A nanobody against a Methylobacterium DUF6894 protein

A glutamate in one of the target's loops stands out at this site, since both the N-terminus of the starting nanobody and its first binding loop, CDR1, gather around it. The target is a DUF6894 domain-containing protein from Methylobacterium, and the site also takes in strand residues and the end of a helix. All structures and binding effects described here are computed predictions, and none has been measured.

Target sequence: MPAYRFTVTIDDHAPHEPVFRHLRDADQAFDEAGRLAREIWAASGDQRLMRAVVVVTDAEGEIVLEFPFTEAITGP

Starting nanobody: QLQLVESGGGLVQAGGSMRLSCAASGTLLLLEMGWHRQAPGKQRELVAKIKGEALIYDDSVKGRFTISRDNTKNTVYLQMNSLKVEDTAVYYCAAVALSDDIETYWGQGTQVTVSS

Structure prediction before any mutation:
């Protein structure tokens, strides 16, 4: 299964250590980005997360998607 | 990696005060910090934590203990006032951080002994 790298960025500051997942495809990576953002929000509740983005890159280092925390927090 | 460095602790008379410090260092996204304690023969229990902007205290310490955070948000303090013998325990710094998943990291603990 392909490897995807999940990096949480806040205010364009240098990211923290990334999280790695082996997932079938980009659709699964999108779902995982949302799940991760929601779990981080639940554990932290830090208002700076309103400005945070989960940046997902593939094994070649190409950006696959960017998931703003505002989508995870406000989404149905 | 996340490293928790605790300081403070020791022996104090009942009615006295003590301050604990815990500094987190490392490359993980830090989500939450606080203290738990474990008295002999008891389960480890929450004392106080900071989650976002919320300060959360166990009922047994409300009004006597205060948790706070420095400007960098990677160091937390526990000010313990009006100490009682039942506060005697090993106090553990705890941090919730994102590694492979969301996990809790523990310090080595520091003994707080309250004598009557």
């Amino acid at each position: 299964m392909p490897a995807y790298r999940f990096t949480v960025t806040i205010d364009d500051h240098a990211p923290h250590e990334p999280v790695f997942r082996h997932l079938r495809d980009a659709d699964q990576a999108f779902d995982e980005a949302g799940r991760l953002a929601r779990e981080i929000w639940a554990a932290s509740g830090d208002q700076r997360l309103m400005r945070a983005v989960v940046v997902v890159t593939d094994a070649e280092g190409e950006i696959v998607l960017e998931f703003p925390f505002t989508e995870a927090i406000t989404g149905p | 990696q996340l490293q928790l460095v605790e300081s403070g602790g020791g022996l104090v008379q009942a009615g006295g005060s003590m301050r604990l410090s815990c500094a987190a260092s490392g490359t993980l996204l830090l989500l939450e910090m606080g203290w738990h304690r474990q008295a002999p023969g008891k389960q480890r229990e929450l004392v106080a934590k900071i989650k976002g902007e919320a300060l959360i205290y166990d009922d047994s310490v409300k009004g006597r203990f205060t948790i706070s955070r420095d400007n960098t948000k990677n160091t937390v303090y526990l000010q313990m006032n009006s100490l009682k013998v039942e506060d005697t325990a090993v106090y553990y710094c705890a941090a919730v951080a994102l590694s492979d998943d969301i996990e809790t990291y523990w310090g080595q603990g520091t003994q707080v002994t309250v004598s009557s």

Numbering runs sequentially along each chain, with no antibody scheme. Each trial modifies the best design so far, called the reference.

Trial 1. L29S replaces a CDR1 leucine that rests against the target's V8 and H16. The predicted effect is weaker binding. The variant has no reliable modelled pose, so its contacts are unknown, but serine is probably too small and polar to cover this patch.

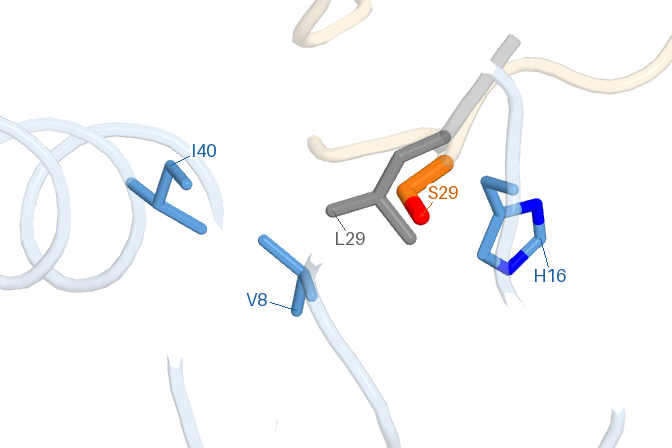
L29S is overlaid on the earlier pose, with the old side chain gray, the new one orange, and target residues V8, H16 and I40 blue. These views use one predicted model apiece and draw its polar contacts as dashes; the text goes by what most predictions agree on, which may be fewer bonds.

Trial 2. L29I puts an isomer in place of the same leucine beside the target's V8 and H16. The complex is predicted to show impaired binding, and no dependable pose emerges. Isoleucine is similarly hydrophobic but branches nearer the backbone, which suggests that shape matters here.

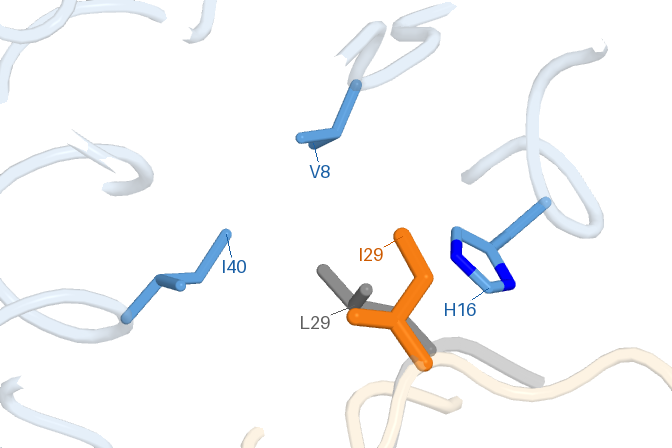
L29I is overlaid on the earlier pose beside target residues V8, H16 and I40.

Trial 3. T27V changes a CDR1 threonine that lies against the target's E17 and shares a backbone-to-backbone hydrogen bond with it. The binder is expected to lose affinity relative to the reference, and its placement becomes uncertain. Valine has nearly the same shape, so the missing hydroxyl is a plausible cause.

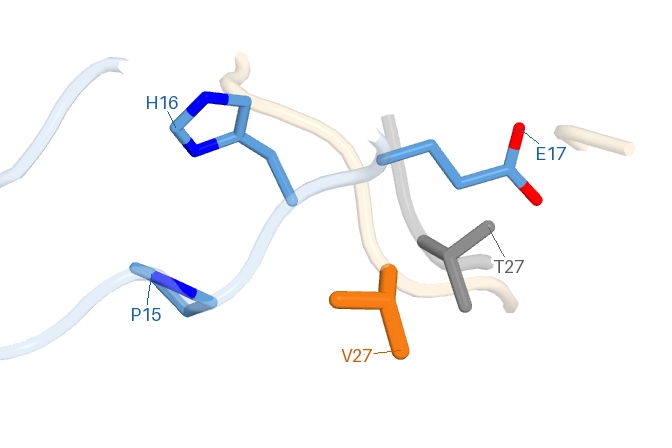
T27V is shown with target residues P15, H16 and E17.

Trial 4. L29D brings a negative charge to where the binder's leucine meets the target's V8 and H16. It is likely a setback. No trustworthy pose results, perhaps because stripping water from a carboxylate to seat it against valine is costly.

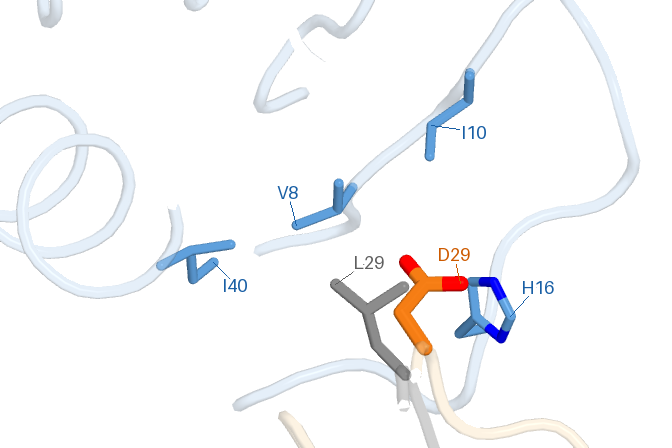
L29D is overlaid on the earlier pose near target residues V8, I10, H16 and I40.

Trial 5. L98Y and D100I change CDR3 together. L98 touches the target's V19, while D100 makes a salt bridge and a backbone hydrogen bond to the target's R21. The pair is a predicted loss for binding, with no clear docking arrangement. Tyrosine may crowd the site, and isoleucine cannot pair its side chain with arginine, but their effects cannot be separated.

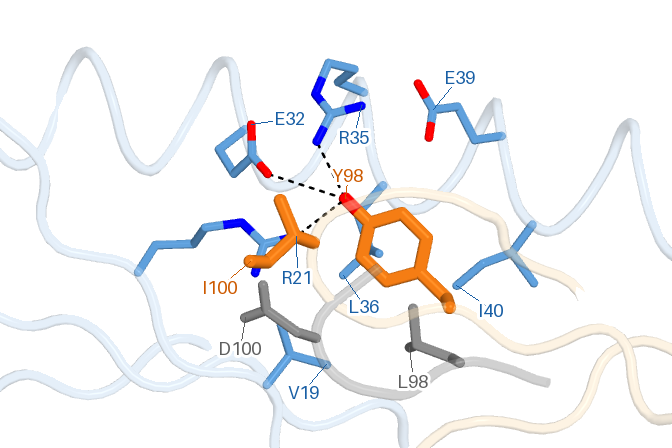
L98Y and D100I are shown with target residues including V19, R21, L36 and I40.

Trial 6. L29E places a longer acidic side chain at the binder's contact with the target's V8 and H16. The modelled interaction loses strength against the reference, and the pose is unresolved. Taken together, these replacements at position 29 suggest a need for both leucine's shape and its nonpolar surface.

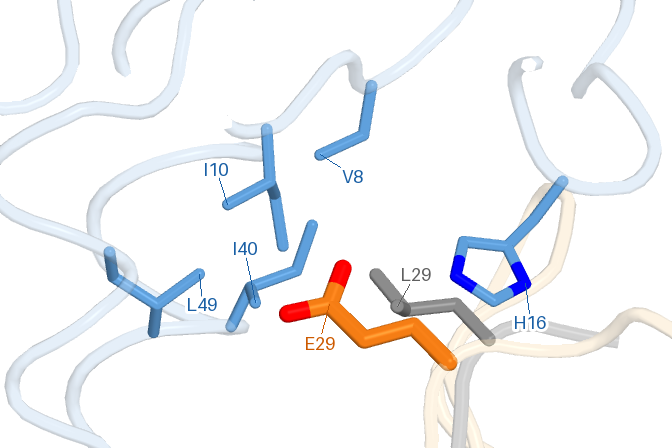
L29E is overlaid on the earlier pose near target residues including V8, H16 and I40.

Trial 7. L98D exchanges the CDR3 leucine on the target's V19 for aspartate. The expected effect is that binding weakens. The variant cannot be placed reliably, but a short, charged side chain is presumably a poor partner for valine.

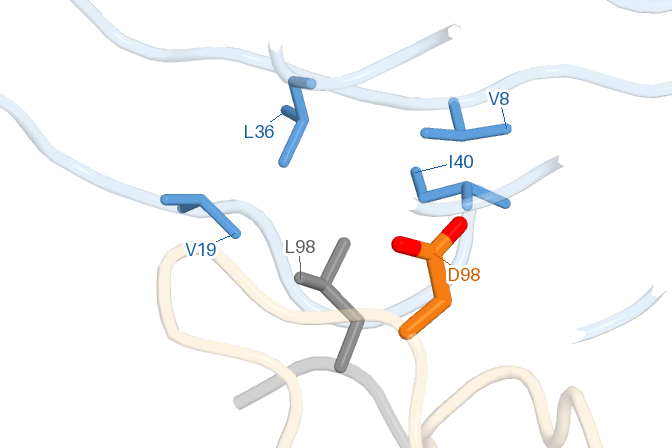
L98D is overlaid on the earlier pose among target residues V8, V19, L36 and I40.

Trial 8. G52S adds a side chain to a CDR2 glycine whose backbone hydrogen-bonds to that of the target's S44. The complex shows impaired binding in the prediction, without a settled pose. Glycine may allow a backbone shape or close approach that serine resists. The starting design is still the reference.

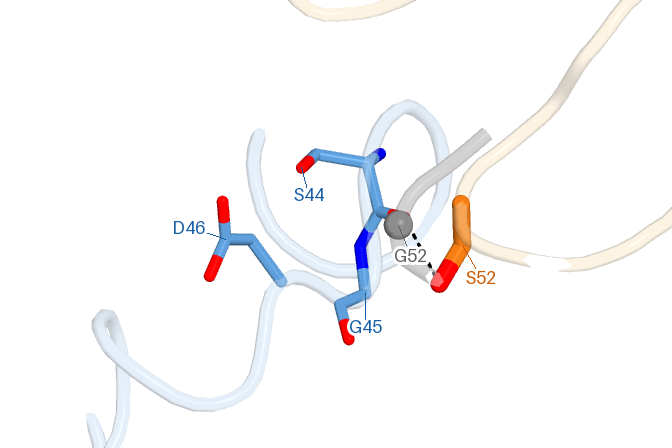
G52S is shown with target residues S44, G45 and D46.

Trial 9. D100N substitutes a neutral amide for the CDR3 aspartate that forms a salt bridge with the target's R21. The binder is expected to gain affinity, and this variant becomes the reference. N100 keeps the backbone hydrogen bond to R21 and adds one from its side chain, while the binder's L98 now reaches the target's I40. Shedding charge may help the loop settle near the target's acidic E39.

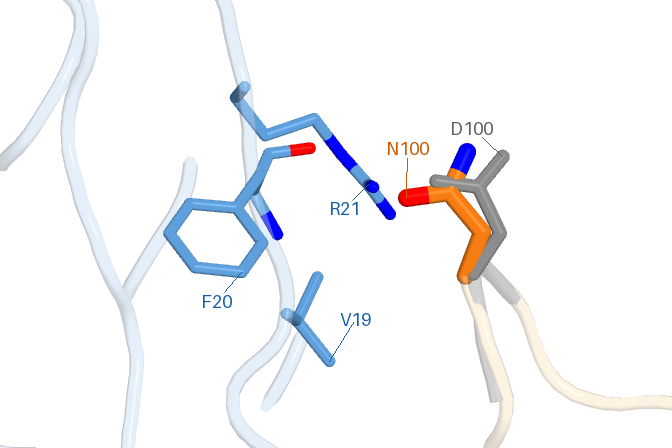
D100N is shown with target residues V19, F20 and R21.

Trial 10. L31Y enlarges a CDR1 leucine that sits on the target's A43 and S44, at the end of the helix. It is likely a major setback. No credible pose is found, and the aromatic ring may be too bulky for so close an approach.

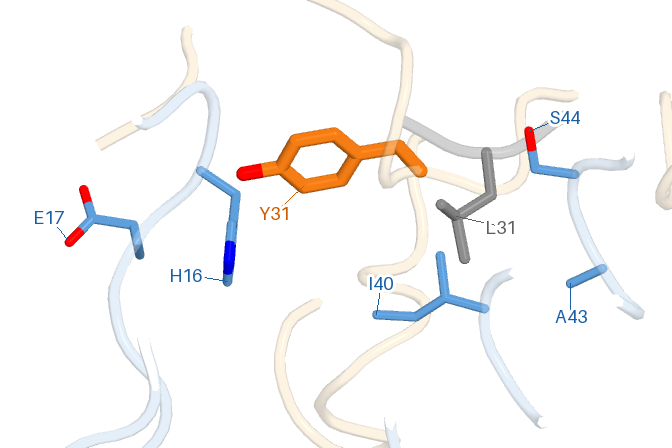
L31Y is shown with target residues including I40, A43 and S44.

Trial 11. E32Q neutralizes a CDR1 glutamate that only grazes the target's A43. It is a predicted gain for binding and is carried forward. Q32 forms a hydrogen bond to the backbone of A43. The probable reason is that an amide can donate a hydrogen to a backbone carbonyl, which a charged carboxylate cannot do.

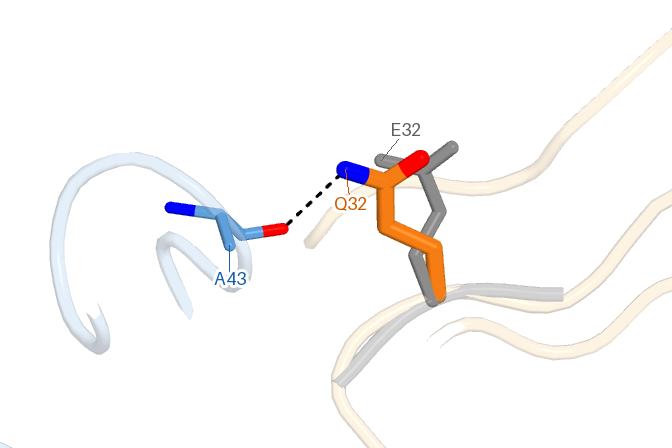
E32Q is shown with target residue A43.

Trial 12. Q32I puts a nonpolar side chain in place of the glutamine bonded to the target's A43 backbone. The computed interaction loses much strength against the reference. I32 lies against A43, but the hydrogen bond is gone and the binder's L31 loses its own packing there. The new contact apparently cannot repay those losses.

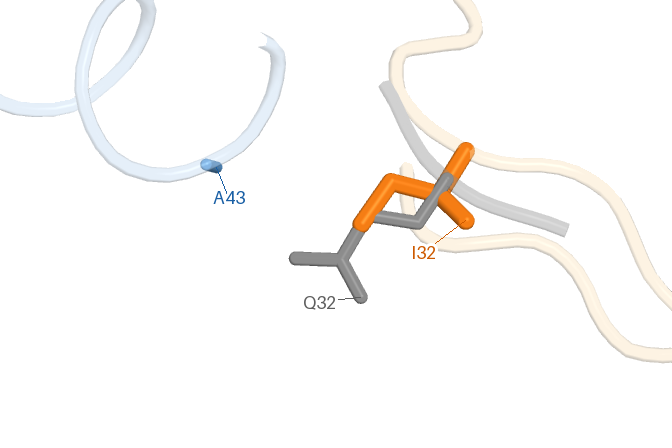
Q32I is shown with target residue A43.

Trial 13. L31Y comes up again, now with Q32 next door and the leucine still against the target's A43 and S44. The predicted effect is far weaker binding, again without a reliable pose. Tyrosine seems to fit poorly whether its neighbor is charged or neutral.

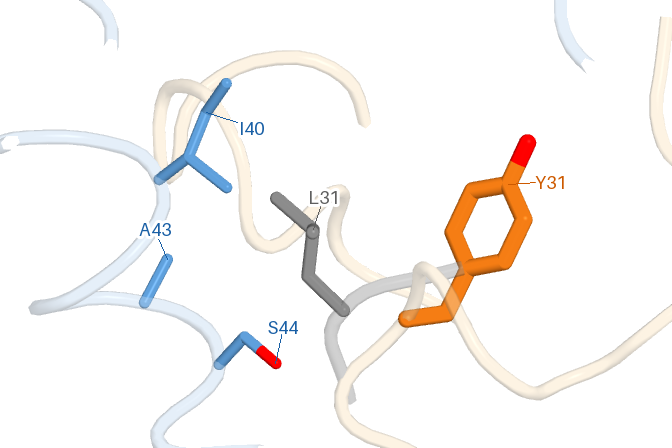
L31Y is overlaid on the earlier pose beside target residues I40, A43 and S44.

Trial 14. D101T replaces a CDR3 aspartate that, in the current reference, forms a salt bridge with the target's R21. The complex is predicted to show improved binding, and the replacement is kept. T101 only brushes R21, so direct contacts do not explain the gain. In the starting design D101 lies near the target's E39, making relief of charge repulsion one possibility.

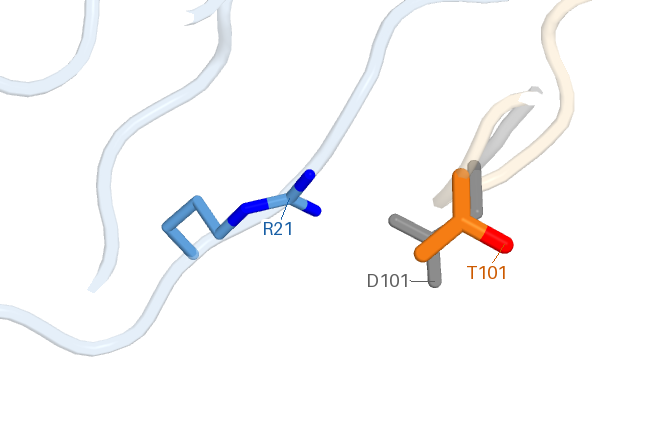
D101T is shown with target residue R21.

Trial 15. L98I and I102K alter two nonpolar CDR3 residues, with L98 covering the target's V19 and I40, and I102 its E39 and I40. The binder is expected to show a large loss in affinity, and its position is uncertain. Altered branching at 98 or a charge beside I40 could disturb packing, though neither replacement is tested alone.

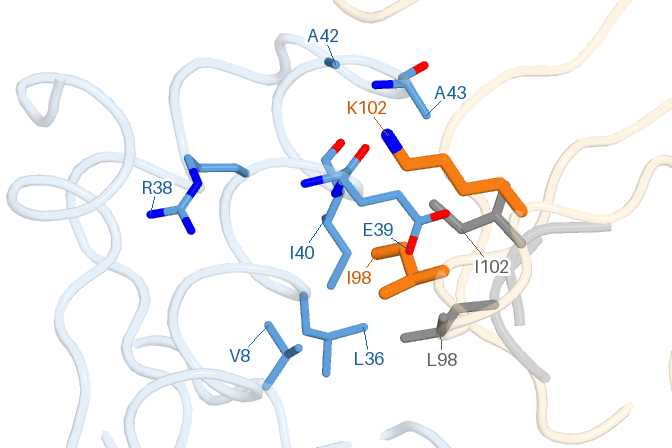
L98I and I102K are overlaid on the earlier pose near target residues including L36, E39 and I40.

Trial 16. T101R puts a long, positive side chain where the binder's threonine lightly touches the target's R21. It is likely a wash, so T101 stays. R101 makes no lasting target contact, which fits the idea that losing aspartate matters more here than what replaces it.

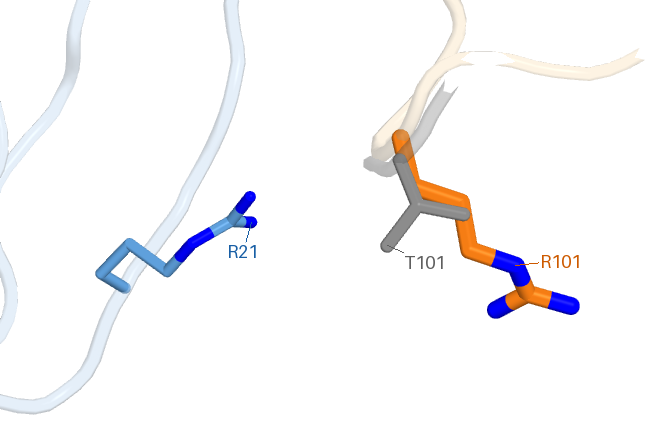
T101R is shown with target residue R21.

Trial 17. E53D shortens a CDR2 glutamate that has no consistent contact with the target. It is predicted to be binding-neutral, and E53 stays. D53 just skims the target's Q47, and keeping the same charge at the rim probably changes little.

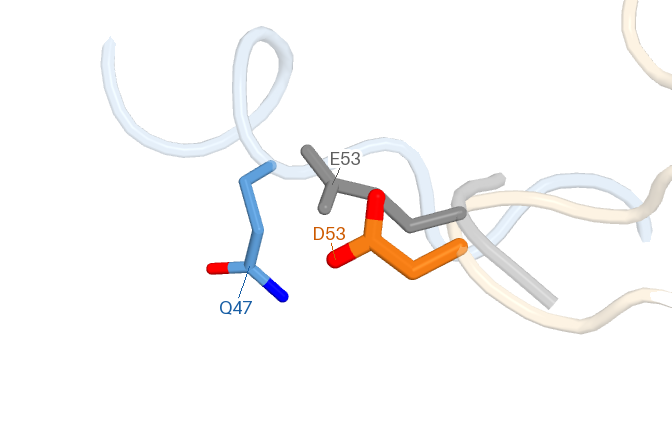
E53D is shown with target residue Q47.

Trial 18. L28F and N100G change CDR1 and CDR3. L28 leans on the target's E17, while N100 hydrogen-bonds to the target's F20 backbone and, through its own backbone, to R21. The modelled interaction loses strength against the reference. F28 still meets E17 and G100 keeps the bond to R21, but the bond to F20 disappears. That loss or a floppier loop may be responsible, although L28F could also contribute.

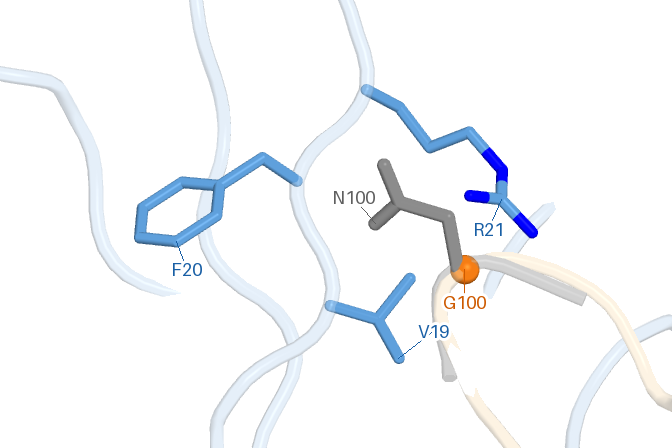
N100G is shown with target residues V19, F20 and R21.

Trial 19. L30I in CDR1 and A54S in CDR2 replace residues with no persistent target contact. The predicted effect is stronger binding, and both are kept. Neither new residue engages the target steadily, so contacts do not explain the result, and neither can be credited alone.

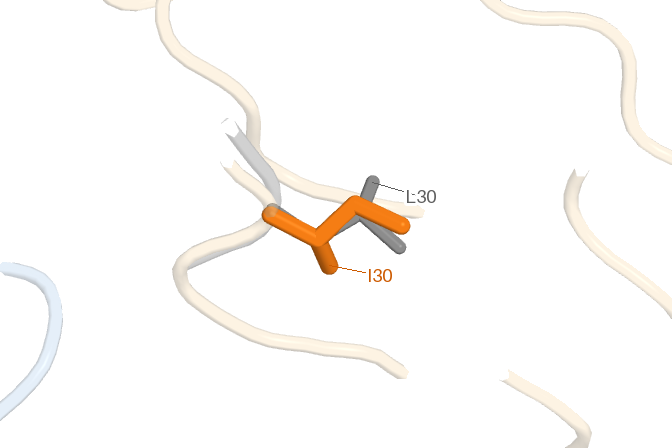
L30I is shown with no target residue close enough to draw.

The best design overall is that of trial 19, which carries L30I, E32Q, A54S, D100N and D101T. It is predicted to bind far better than the start, with a confidently modelled interface.

Final nanobody: QLQLVESGGGLVQAGGSMRLSCAASGTLLILQMGWHRQAPGKQRELVAKIKGESLIYDDSVKGRFTISRDNTKNTVYLQMNSLKVEDTAVYYCAAVALSNTIETYWGQGTQVTVSS

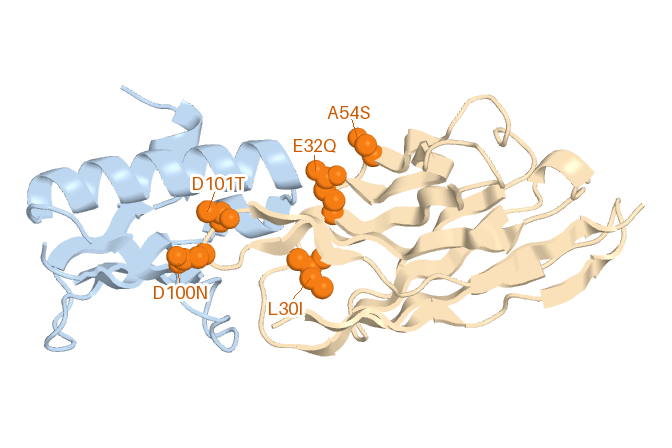
The final complex is shown with the target pale blue, the binder pale orange, and side chains that differ from the start as orange spheres.

The predictions favor a binder with closely fitted nonpolar side chains: L29 on the target's V8 and H16, L31 on its A43 and S44, and L98 on its V19 and I40. They also favor the binder's T27, which in the final design bonds to the target's E17 through both backbone and side chain, and G52 against the target's S44. The binder's L28 and I102 add packing, though their separate importance is untested.

Around these contacts, the predictions favor neutral amides over acids, with Q32 bonding to the target's A43 backbone and N100 to its F20 backbone and R21. Binder position 101 does about equally well with threonine or arginine, and less well with aspartate despite its salt bridge. The choices to avoid are acids at binder positions 29, 32, 98, 100 and 101, serine or isoleucine at 29, tyrosine at 31, and nonpolar substitutes for the polar side chains at 27 and 32.